# Design review: a nanobody against a HalOD1 output domain protein

Target, a HalOD1 output domain-containing protein from an unclassified Halobaculum: MSFPTDDANRRTDESGDPTVVHRGFDWSDTDPIEAIVETLTAATGVSATEIDPLQYSVDYDALDRLVRSSTDRRVAVSFPHGDRVVTVTGAGDVYCAES

Starting nanobody: QVQLQESGGGLVQAGGSLRLSCAASERTLSDGTMGWFRQGPGKEREFAAAIIPKSGTAYYADSVKGRFTISRDNDKNTVYLQMNSLKPDDTAVYYCAANDQPIIGPAIPEHMMEYWGQGTQVTVSS

This is the structural model for those sequences.
């Protein structure tokens, strides 16, 4: 079994679709809220302090419980935030797609 | 390979109803996600509704909430979209889509969906 690494958490989008930004994280090392902010910053080009509060778009406690579950890392949560759709997986993936 | 087959499209007057069906060729998606996207004339394809067939949990785009209902029949590997109070703006090609990953939330981007049907036309006349 290979271990996730911080290098994998910092990779650029690999999808080939220029409207989708993807970052990989390890939930044992990074809080999902921080991961979402980092990915939104990369996707939009604005600073973390200028991103609207995520709590207005999603119940972050419920999100945290769902994606940290080790029983099904395939689970994904998708929610709109501004003009994008954010998707977070139990495996550590965060996607920000233009809506 | 999962193949999706839509049916039930057609022409209907505003205020009317239609029911779309999407049959999957295999039961490979029981704990994944199935749903509907639509593409109106000159518009990009957009999310309409989705269901996680294992739990029956459903999600809707704001533009259809309260008017559309998604449901499933797991014995037939089929999902349905009941469309009521139809408006001319609902005119679109409706695509069934599926993925083997449970996706939770009110907005599913199309890049998350792996399997797609050929689409069925719904036309709502004024």
């Amino acid at each position: 079994m290979s271990f996730p690494t911080d290098d994998a958490n910092r990779r650029t989008d690999e999808s080939g679709d220029p409207t989708v930004v993807h970052r990989g994280f390890d939930w044992s090392d990074t809080d999902p809220i921080e991961a979402i902010v980092e990915t939104l910053t990369a996707a939009t080009g604005v600073s973390a302090t200028e991103i609207d509060p995520l709590q207005y778009s999603v119940d972050y406690d419920a999100l945290d419980r769902l994606v940290r579950s080790s029983t099904d890392r395939r689970v994904a949560v998708s929610f709109p935030h501004g003009d994008r759709v954010v998707t977070v997986t139990g495996a550590g993936d965060v996607y920000c797609a233009e809506s | 390979q999962v193949q999706l087959q839509e049916s039930g499209g057609g022409l209907v007057q505003a205020g009317g109803s239609l029911r779309l069906s999407c049959a999957a060729s295999e039961r490979t998606l029981s704990d994944g996600t199935m749903g509907w996207f639509r593409q109106g004339p000159g518009k990009e394809r957009e999310f309409a509704a989705a269901i996680i067939p294992k739990s029956g949990t459903a999600y809707y785009a704001d533009s259809v909430k309260g008017r559309f209902t998604i449901s499933r029949d797991n014995d037939k590997n089929t999902v349905y979209l009941q469309m009521n109070s139809l408006k001319p703006d609902d005119t679109a090609v409706y695509y069934c889509a599926a993925n083997d990953q449970p996706i939770i939330g009110p907005a599913i981007p199309e890049h998350m969906m792996e399997y797609w049907g050929q689409g069925t036309q719904v036309t709502v006349s004024s």

The site lay mainly on the target's β-strands. The nanobody's third binding loop, CDR3, ran alongside target Arg74 to Ser78, making backbone hydrogen bonds, and also reached target Val20, Leu66, Val85, Thr87 and Tyr95. From CDR1, binder Asp31 formed a salt bridge with target Arg74. Numbering is sequential along each chain and follows no antibody scheme.

Every structure and every effect on binding was computed, not measured. Each trial altered the parent sequence, meaning the best binder up to that point, and replacements were in CDR3 unless noted.

## 1. Leucine in place of Asp100

Binder Asp100 made a backbone hydrogen bond to target Arg74. With leucine there, predicted binding was worse than for the parent sequence, and aspartate stayed. The variant could not be placed reliably on the target, so its contacts offered no explanation. A hydrophobic side chain may have been ill suited to this part of the loop.

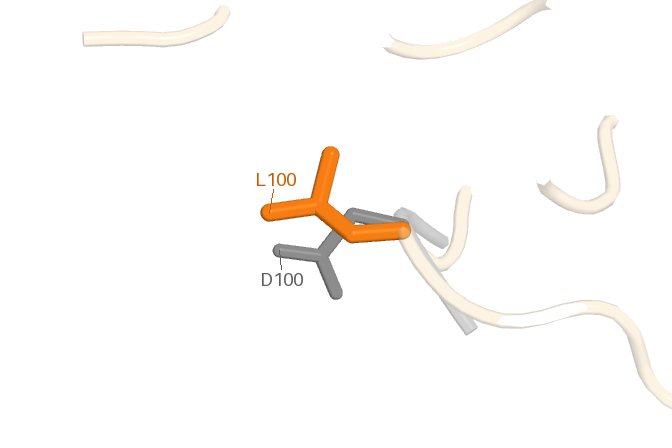
Leucine in place of binder Asp100, with the old side chain gray and the new one orange; target residues, blue in these close-ups, were too distant to draw. Dashes in these pictures mark polar contacts in a single prediction; the text goes by what most predictions agree on, which may be fewer bonds.

## 2. Methionine in place of Gln101, leucine in place of Pro102

Binder Gln101 hydrogen-bonded to the backbone of target Arg74 and lay against Arg74 and Ala76. Binder Pro102 touched target Val75 and paired with the backbone of Ala76. Our calculations indicated that the replacements together favored complex formation, and both were carried forward.

Met101 gave up the glutamine's hydrogen bond but contacted target Arg74, Val75, Ala76 and Thr89. Leu102 kept the proline's contacts and added backbone pairing with target Arg74. Unlike proline, leucine has an amide hydrogen to donate, which may have extended the strand pairing, while methionine offered a flexible nonpolar surface. Neither replacement was tested alone.

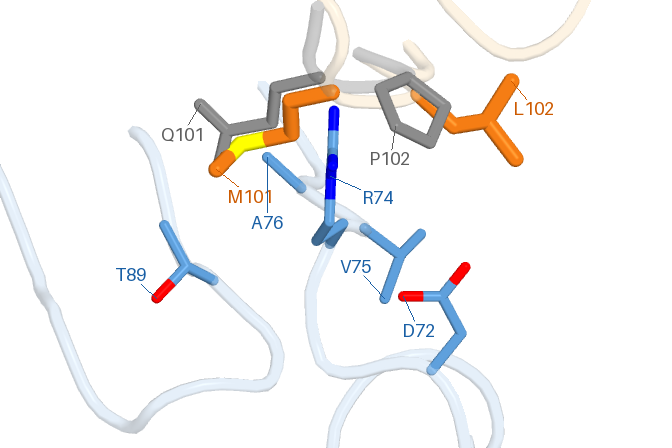
Methionine and leucine in place of binder Gln101 and Pro102, with target Asp72, Arg74, Val75, Ala76 and Thr89.

## 3. Threonine in place of Asn99

Binder Asn99 had no lasting contact with the target. The threonine variant was predicted to bind far more strongly than the parent sequence and took its place.

Thr99 did not engage the target either. Elsewhere, binder Ala107 gained contact with target Phe79, and binder Met101 lost contact with target Val75 and Ala76. These shifts hardly explained so large a gain. The β-branched threonine may have steadied the base of CDR3.

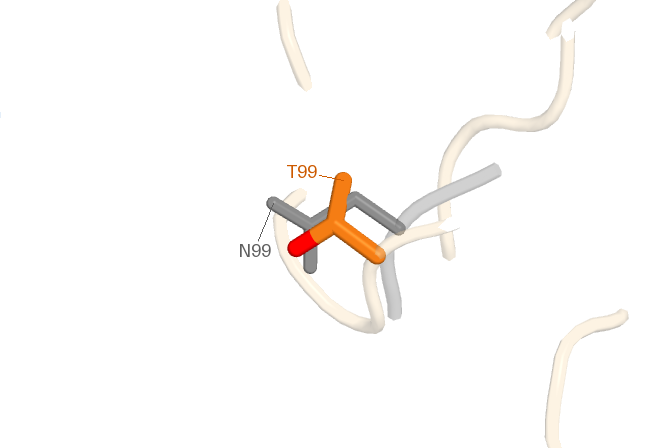
Threonine in place of binder Asn99, with no target residue near enough to draw.

## 4. Arginine in place of Glu110

Binder Glu110 made no consistent target contact. Given this charge reversal, the model expected unaltered binding, and the parent sequence was retained. Arg110 also found no steady partner, suggesting that charge mattered little here.

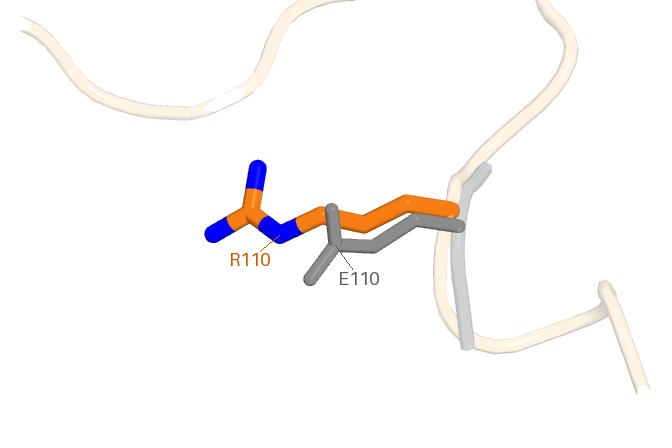
Arginine in place of binder Glu110, with no target residue within drawing range.

## 5. Valine in place of Ile103

Binder Ile103 only grazed target Ala76 and Ser78. Valine was a predicted setback and was dropped.

Val103 brushed the same residues, while binder Ala107 lost its contact with target Phe79. The local contacts did not account for the decline. Valine is one carbon smaller and perhaps supported the loop's shape less well.

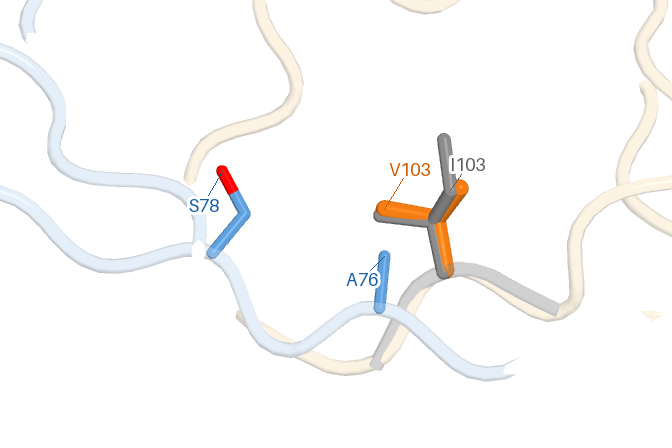
Valine in place of binder Ile103, beside target Ala76 and Ser78.

## 6. Valine in place of Ala107, arginine in place of Glu110

Binder Ala107 made a backbone hydrogen bond to target Ser78 and rested against Phe79 and Val85; binder Glu110 had no regular partner. The variant was computed to be equivalent to the parent sequence and was not adopted.

Val107 kept the hydrogen bond and the contact with target Val85, trading Phe79 for Pro80. Arg110 formed a salt bridge with target Asp17, and binder Asp100 exchanged its backbone hydrogen bond to target Arg74 for a salt bridge. Surface ion pairs often scarcely repay the cost of displacing water, which may have applied here.

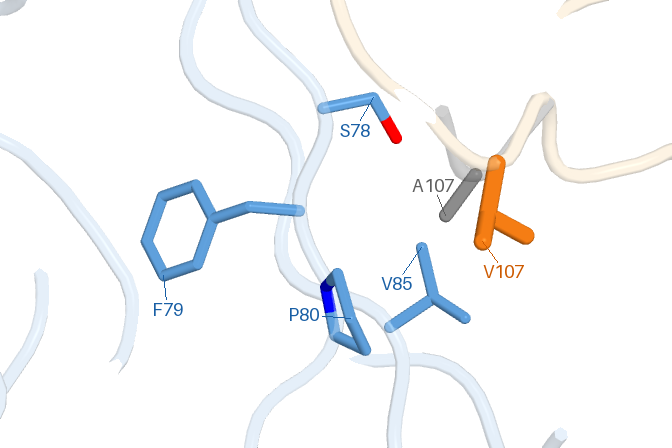
Valine in place of binder Ala107, with target Ser78, Phe79, Pro80 and Val85.

## 7. Leucine in place of Ile103, aspartate in place of Glu114

Binder Ile103 lightly touched target Ala76 and Ser78, while binder Glu114 had no persistent target contact. The calculations indicated that this pair favored complex formation, and both entered the parent sequence.

Leu103 grazed only target Ala76, and Asp114 remained without a partner. Binder Ile104 gained contact with target Val77, while binder Ala107 lost its hydrogen bond to target Ser78 and its contact with Phe79. The loop may have settled differently, but this trial could not assign the gain to either replacement.

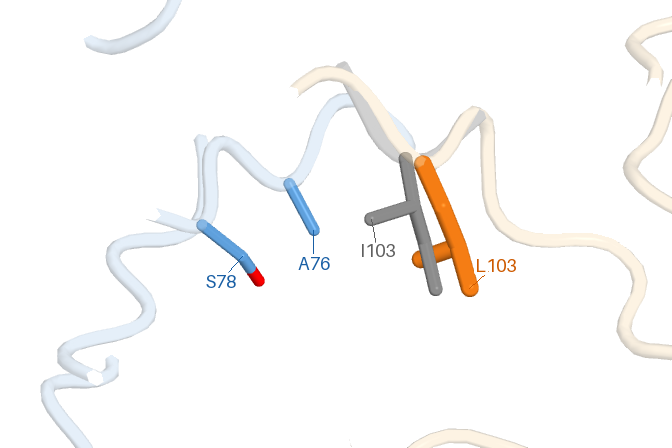
Leucine in place of binder Ile103, beside target Ala76 and Ser78.

## 8. Threonine in place of Asp100

Binder Asp100 still made its backbone hydrogen bond to target Arg74. The threonine variant was expected to bind on par with the parent sequence, which stayed unchanged. Thr100 preserved the bond, suggesting that a neutral polar residue could serve as well as a negative one.

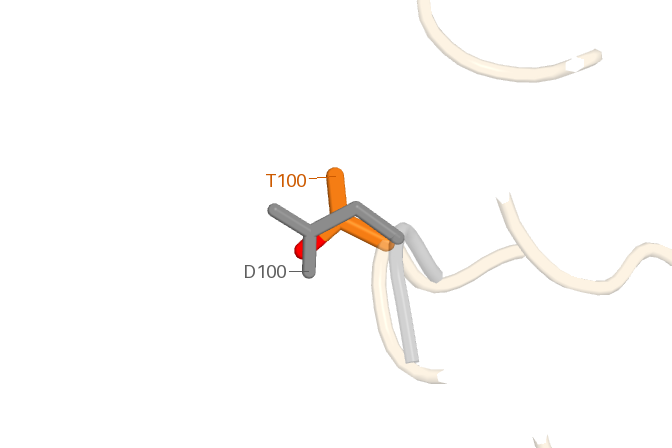
Threonine in place of binder Asp100, with no target residue close enough to show.

## 9. Arginine in place of Leu102, asparagine in place of Gly105

Binder Leu102 paired with the backbone of target Arg74 and Ala76 and lay against Arg74 and Val75. Binder Gly105 skimmed target Ser78. Given both replacements, the model expected greatly diminished binding, and they were discarded.

No dependable bound arrangement emerged. Arginine may have put a positive charge too near target Arg74 while sacrificing nonpolar contact, or asparagine may have disrupted a turn that needed glycine's flexibility. The trial could not separate these possibilities.

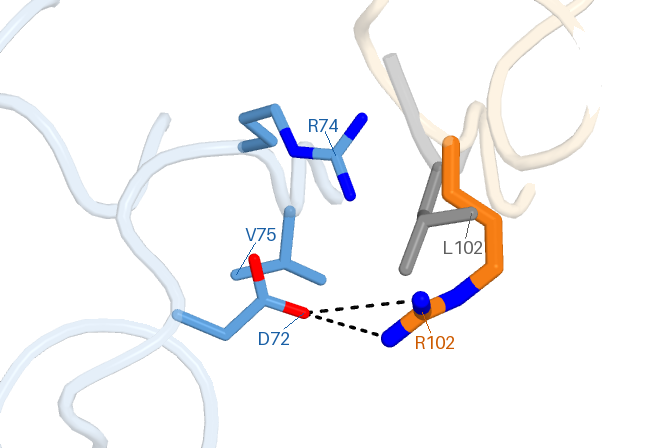
Arginine in place of binder Leu102, with target Asp72, Arg74 and Val75.

## 10. Asparagine in place of Ala107, tryptophan in place of Pro109

Binder Ala107 and Pro109 both sat against target Val85. The combination was predicted to be a large setback and was rejected.

The variant's position on the target was uncertain, leaving the cause open. Asparagine brought a polar group to a nonpolar patch, and tryptophan swapped a compact, rigid residue for a very bulky one. Either could have spoiled the fit.

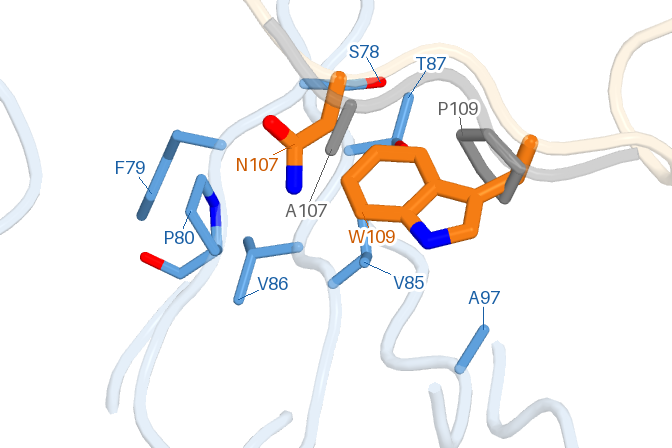
Asparagine and tryptophan in place of binder Ala107 and Pro109, laid onto the parent sequence's pose near target Phe79, Pro80, Val85, Thr87 and Ala97.

## 11. Arginine in place of Glu110

In the parent sequence, now carrying Leu103 and Asp114, Glu110 still lacked a steady target contact. Predicted binding with arginine was equivalent, so glutamate remained. Unlike in trial 4, Arg110 formed a salt bridge with target Asp17, which apparently brought no net benefit.

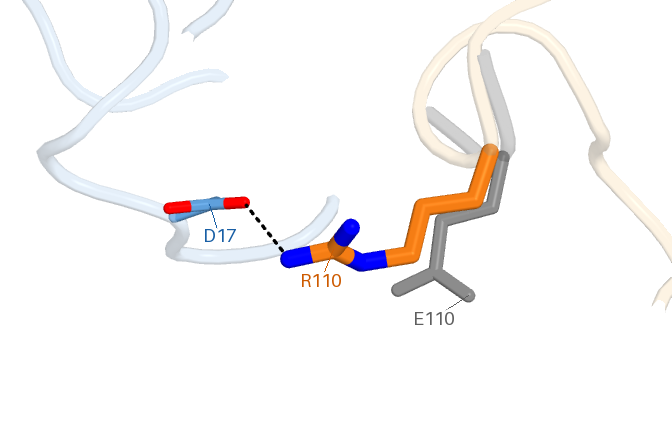
Arginine in place of binder Glu110, with target Asp17.

## 12. Arginine in place of Asp100, isoleucine in place of Ala107

Binder Asp100 had its backbone hydrogen bond to target Arg74, and binder Ala107 touched target Val85. Our calculations indicated that the pair was neutral toward complex formation, and neither was kept.

Arg100 maintained the bond, Ile107 reached target Phe79 as well as Val85, and binder Pro109 gained contact with target Ser78. There seemed to be room for a larger aliphatic residue at 107, without evident reward.

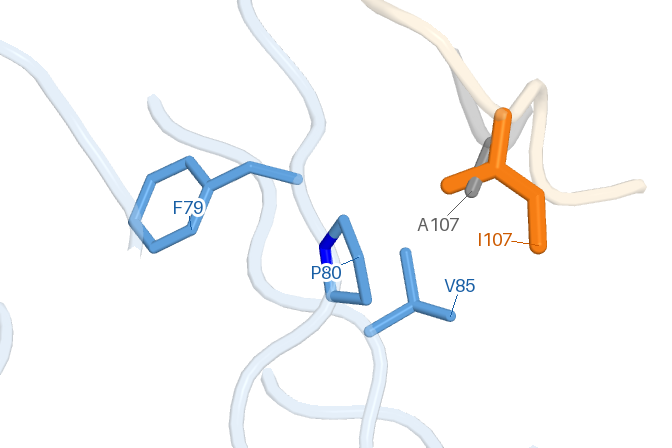
Isoleucine in place of binder Ala107, with target Phe79, Pro80 and Val85.

## 13. Isoleucine in place of Leu103

Binder Leu103 made only glancing contact with target Ala76. The variant restoring isoleucine was predicted to bind on par with the parent sequence, so leucine stayed.

Ile103 brushed target Ala76 and Ser78. Binder Ala107 regained its hydrogen bond to target Ser78 and touched Pro80, while binder Ile104 lost target Val77. Because this reversal left Asp114 in place at no evident cost, the gain in trial 7 probably owed more to Asp114, through an effect the contacts did not reveal.

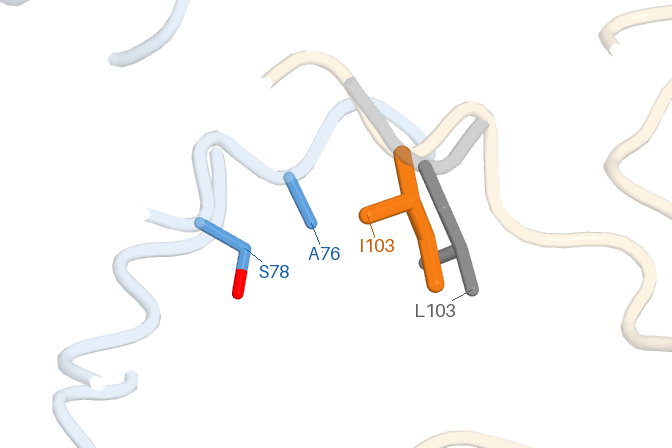
Isoleucine in place of binder Leu103, beside target Ala76 and Ser78.

## 14. Serine in place of Lys54

Binder Lys54, in CDR2, had no sustained target contact. Given serine, the model expected unaltered binding, and lysine was retained. Ser54 was likewise unengaged, consistent with a position outside the interface.

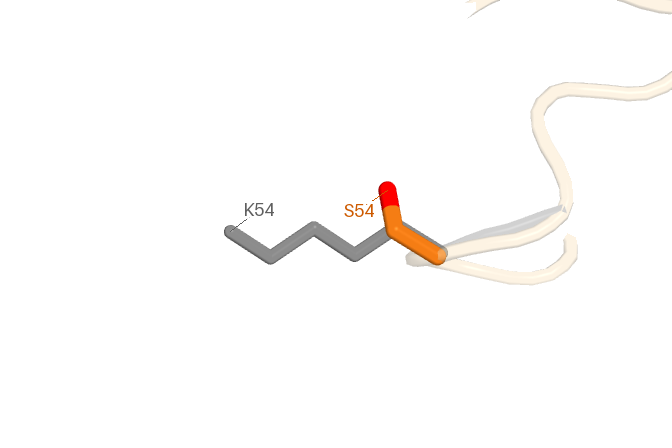
Serine in place of binder Lys54, with no target residue near enough to appear.

## 15. Arginine in place of Asp100, isoleucine in place of Leu103

Binder Asp100 held target Arg74 by a backbone hydrogen bond, and binder Leu103 grazed target Ala76. The pair was a wash in the predictions and was set aside.

Arg100 only skimmed target Arg74. The contact changes of trial 13 recurred, with binder Ala107 also reaching target Phe79. These peripheral contacts seemed able to trade off with little consequence.

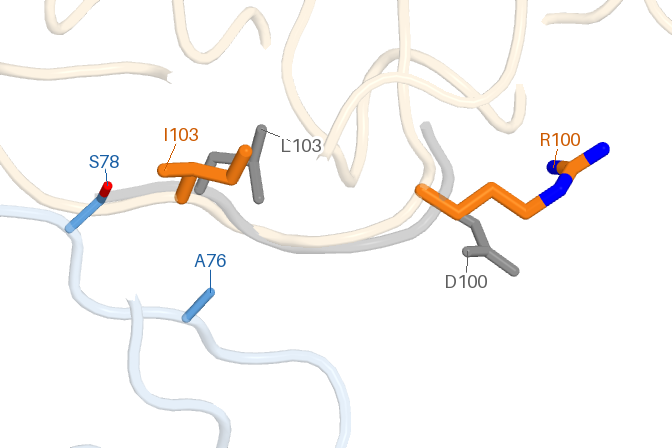
Arginine and isoleucine in place of binder Asp100 and Leu103, with target Ala76 and Ser78.

## 16. Arginine in place of both Asp100 and Glu110

Binder Asp100 made its backbone hydrogen bond to target Arg74, whereas binder Glu110 had no stable partner. Modelled binding was equivalent to that of the parent sequence, which was kept.

Arg100 retained the bond, and Arg110 formed a salt bridge with target Asp17. Tolerance of this double reversal suggested that the interface depended little on charge at these positions.

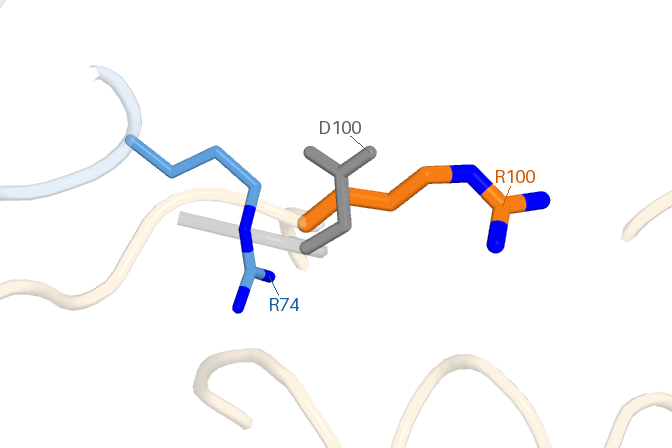
Arginine in place of binder Asp100, with target Arg74.

## 17. Phenylalanine in place of Ile104

Binder Ile104 nestled against target Leu66 and Val77 and paired with the backbone of Ala76 and Ser78. The calculations indicated that phenylalanine was neutral toward complex formation, and isoleucine stayed.

Phe104 kept the backbone pairing and the contact with target Val77, but touched Val75 instead of Leu66. Binder Ala107 gained contact with target Pro80. One hydrophobic contact apparently substituted for another.

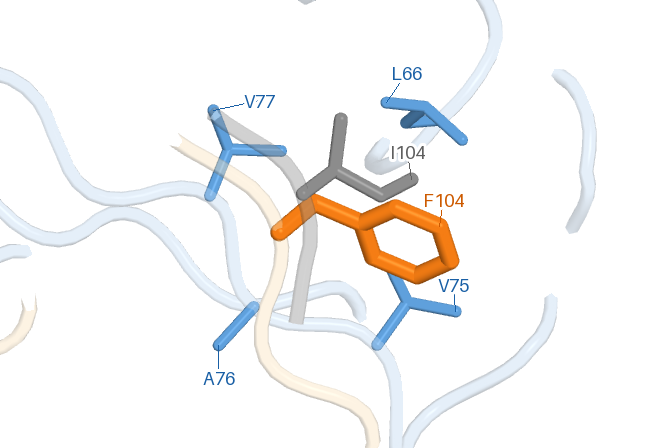
Phenylalanine in place of binder Ile104, with target Leu66, Val75, Ala76 and Val77.

## The resulting design

The best design was the parent sequence established in trial 7, differing from the start by Thr99, Met101, Leu102, Leu103 and Asp114. Its predicted binding was far better than that of the starting nanobody, and its interface was modelled with confidence.

Final sequence: QVQLQESGGGLVQAGGSLRLSCAASERTLSDGTMGWFRQGPGKEREFAAAIIPKSGTAYYADSVKGRFTISRDNDKNTVYLQMNSLKPDDTAVYYCAATDMLLIGPAIPEHMMDYWGQGTQVTVSS

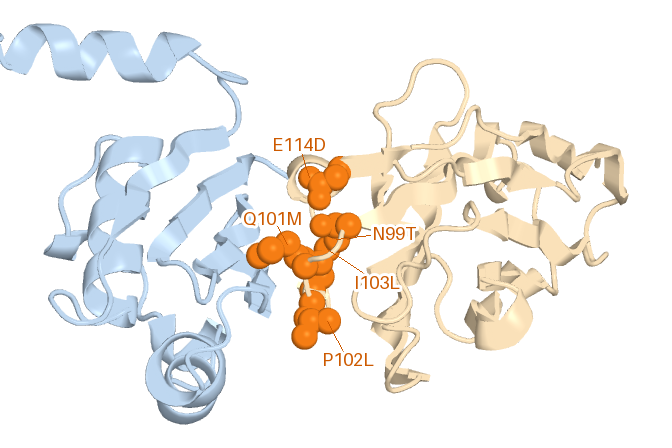
The whole final complex, with the target pale blue, the binder pale orange and the side chains that differ from the start as orange spheres.

## What this target wants from a binder

The predictions favored a CDR3 that paired with the target backbone at Arg74, Ala76 and Ser78 through binder positions 102 and 104, with nonpolar side chains alongside. Methionine at 101 and leucine at 102 were favored as a pair, and isoleucine or phenylalanine served at 104. Binder Ala107 and Pro109 covered target Val85, with valine and isoleucine also tolerated at 107 in combined replacements. Binder Asp31 against target Arg74, and binder His111 and Met112 around target Tyr95, completed the modelled interface but were never varied.

Away from direct contact, the predictions strongly favored threonine at binder position 99 and, less certainly, aspartate at 114. Position 100 accepted polar residues, whether negative, neutral or positive, and position 103 accepted leucine or isoleucine. A salt bridge to target Asp17 offered no predicted advantage.

The predictions argued against leucine at binder position 100 and valine at 103. They argued most strongly against Arg102 with Asn105, and Asn107 with Trp109, combinations that brought charge, polarity or bulk into the loop's largely nonpolar contact surface.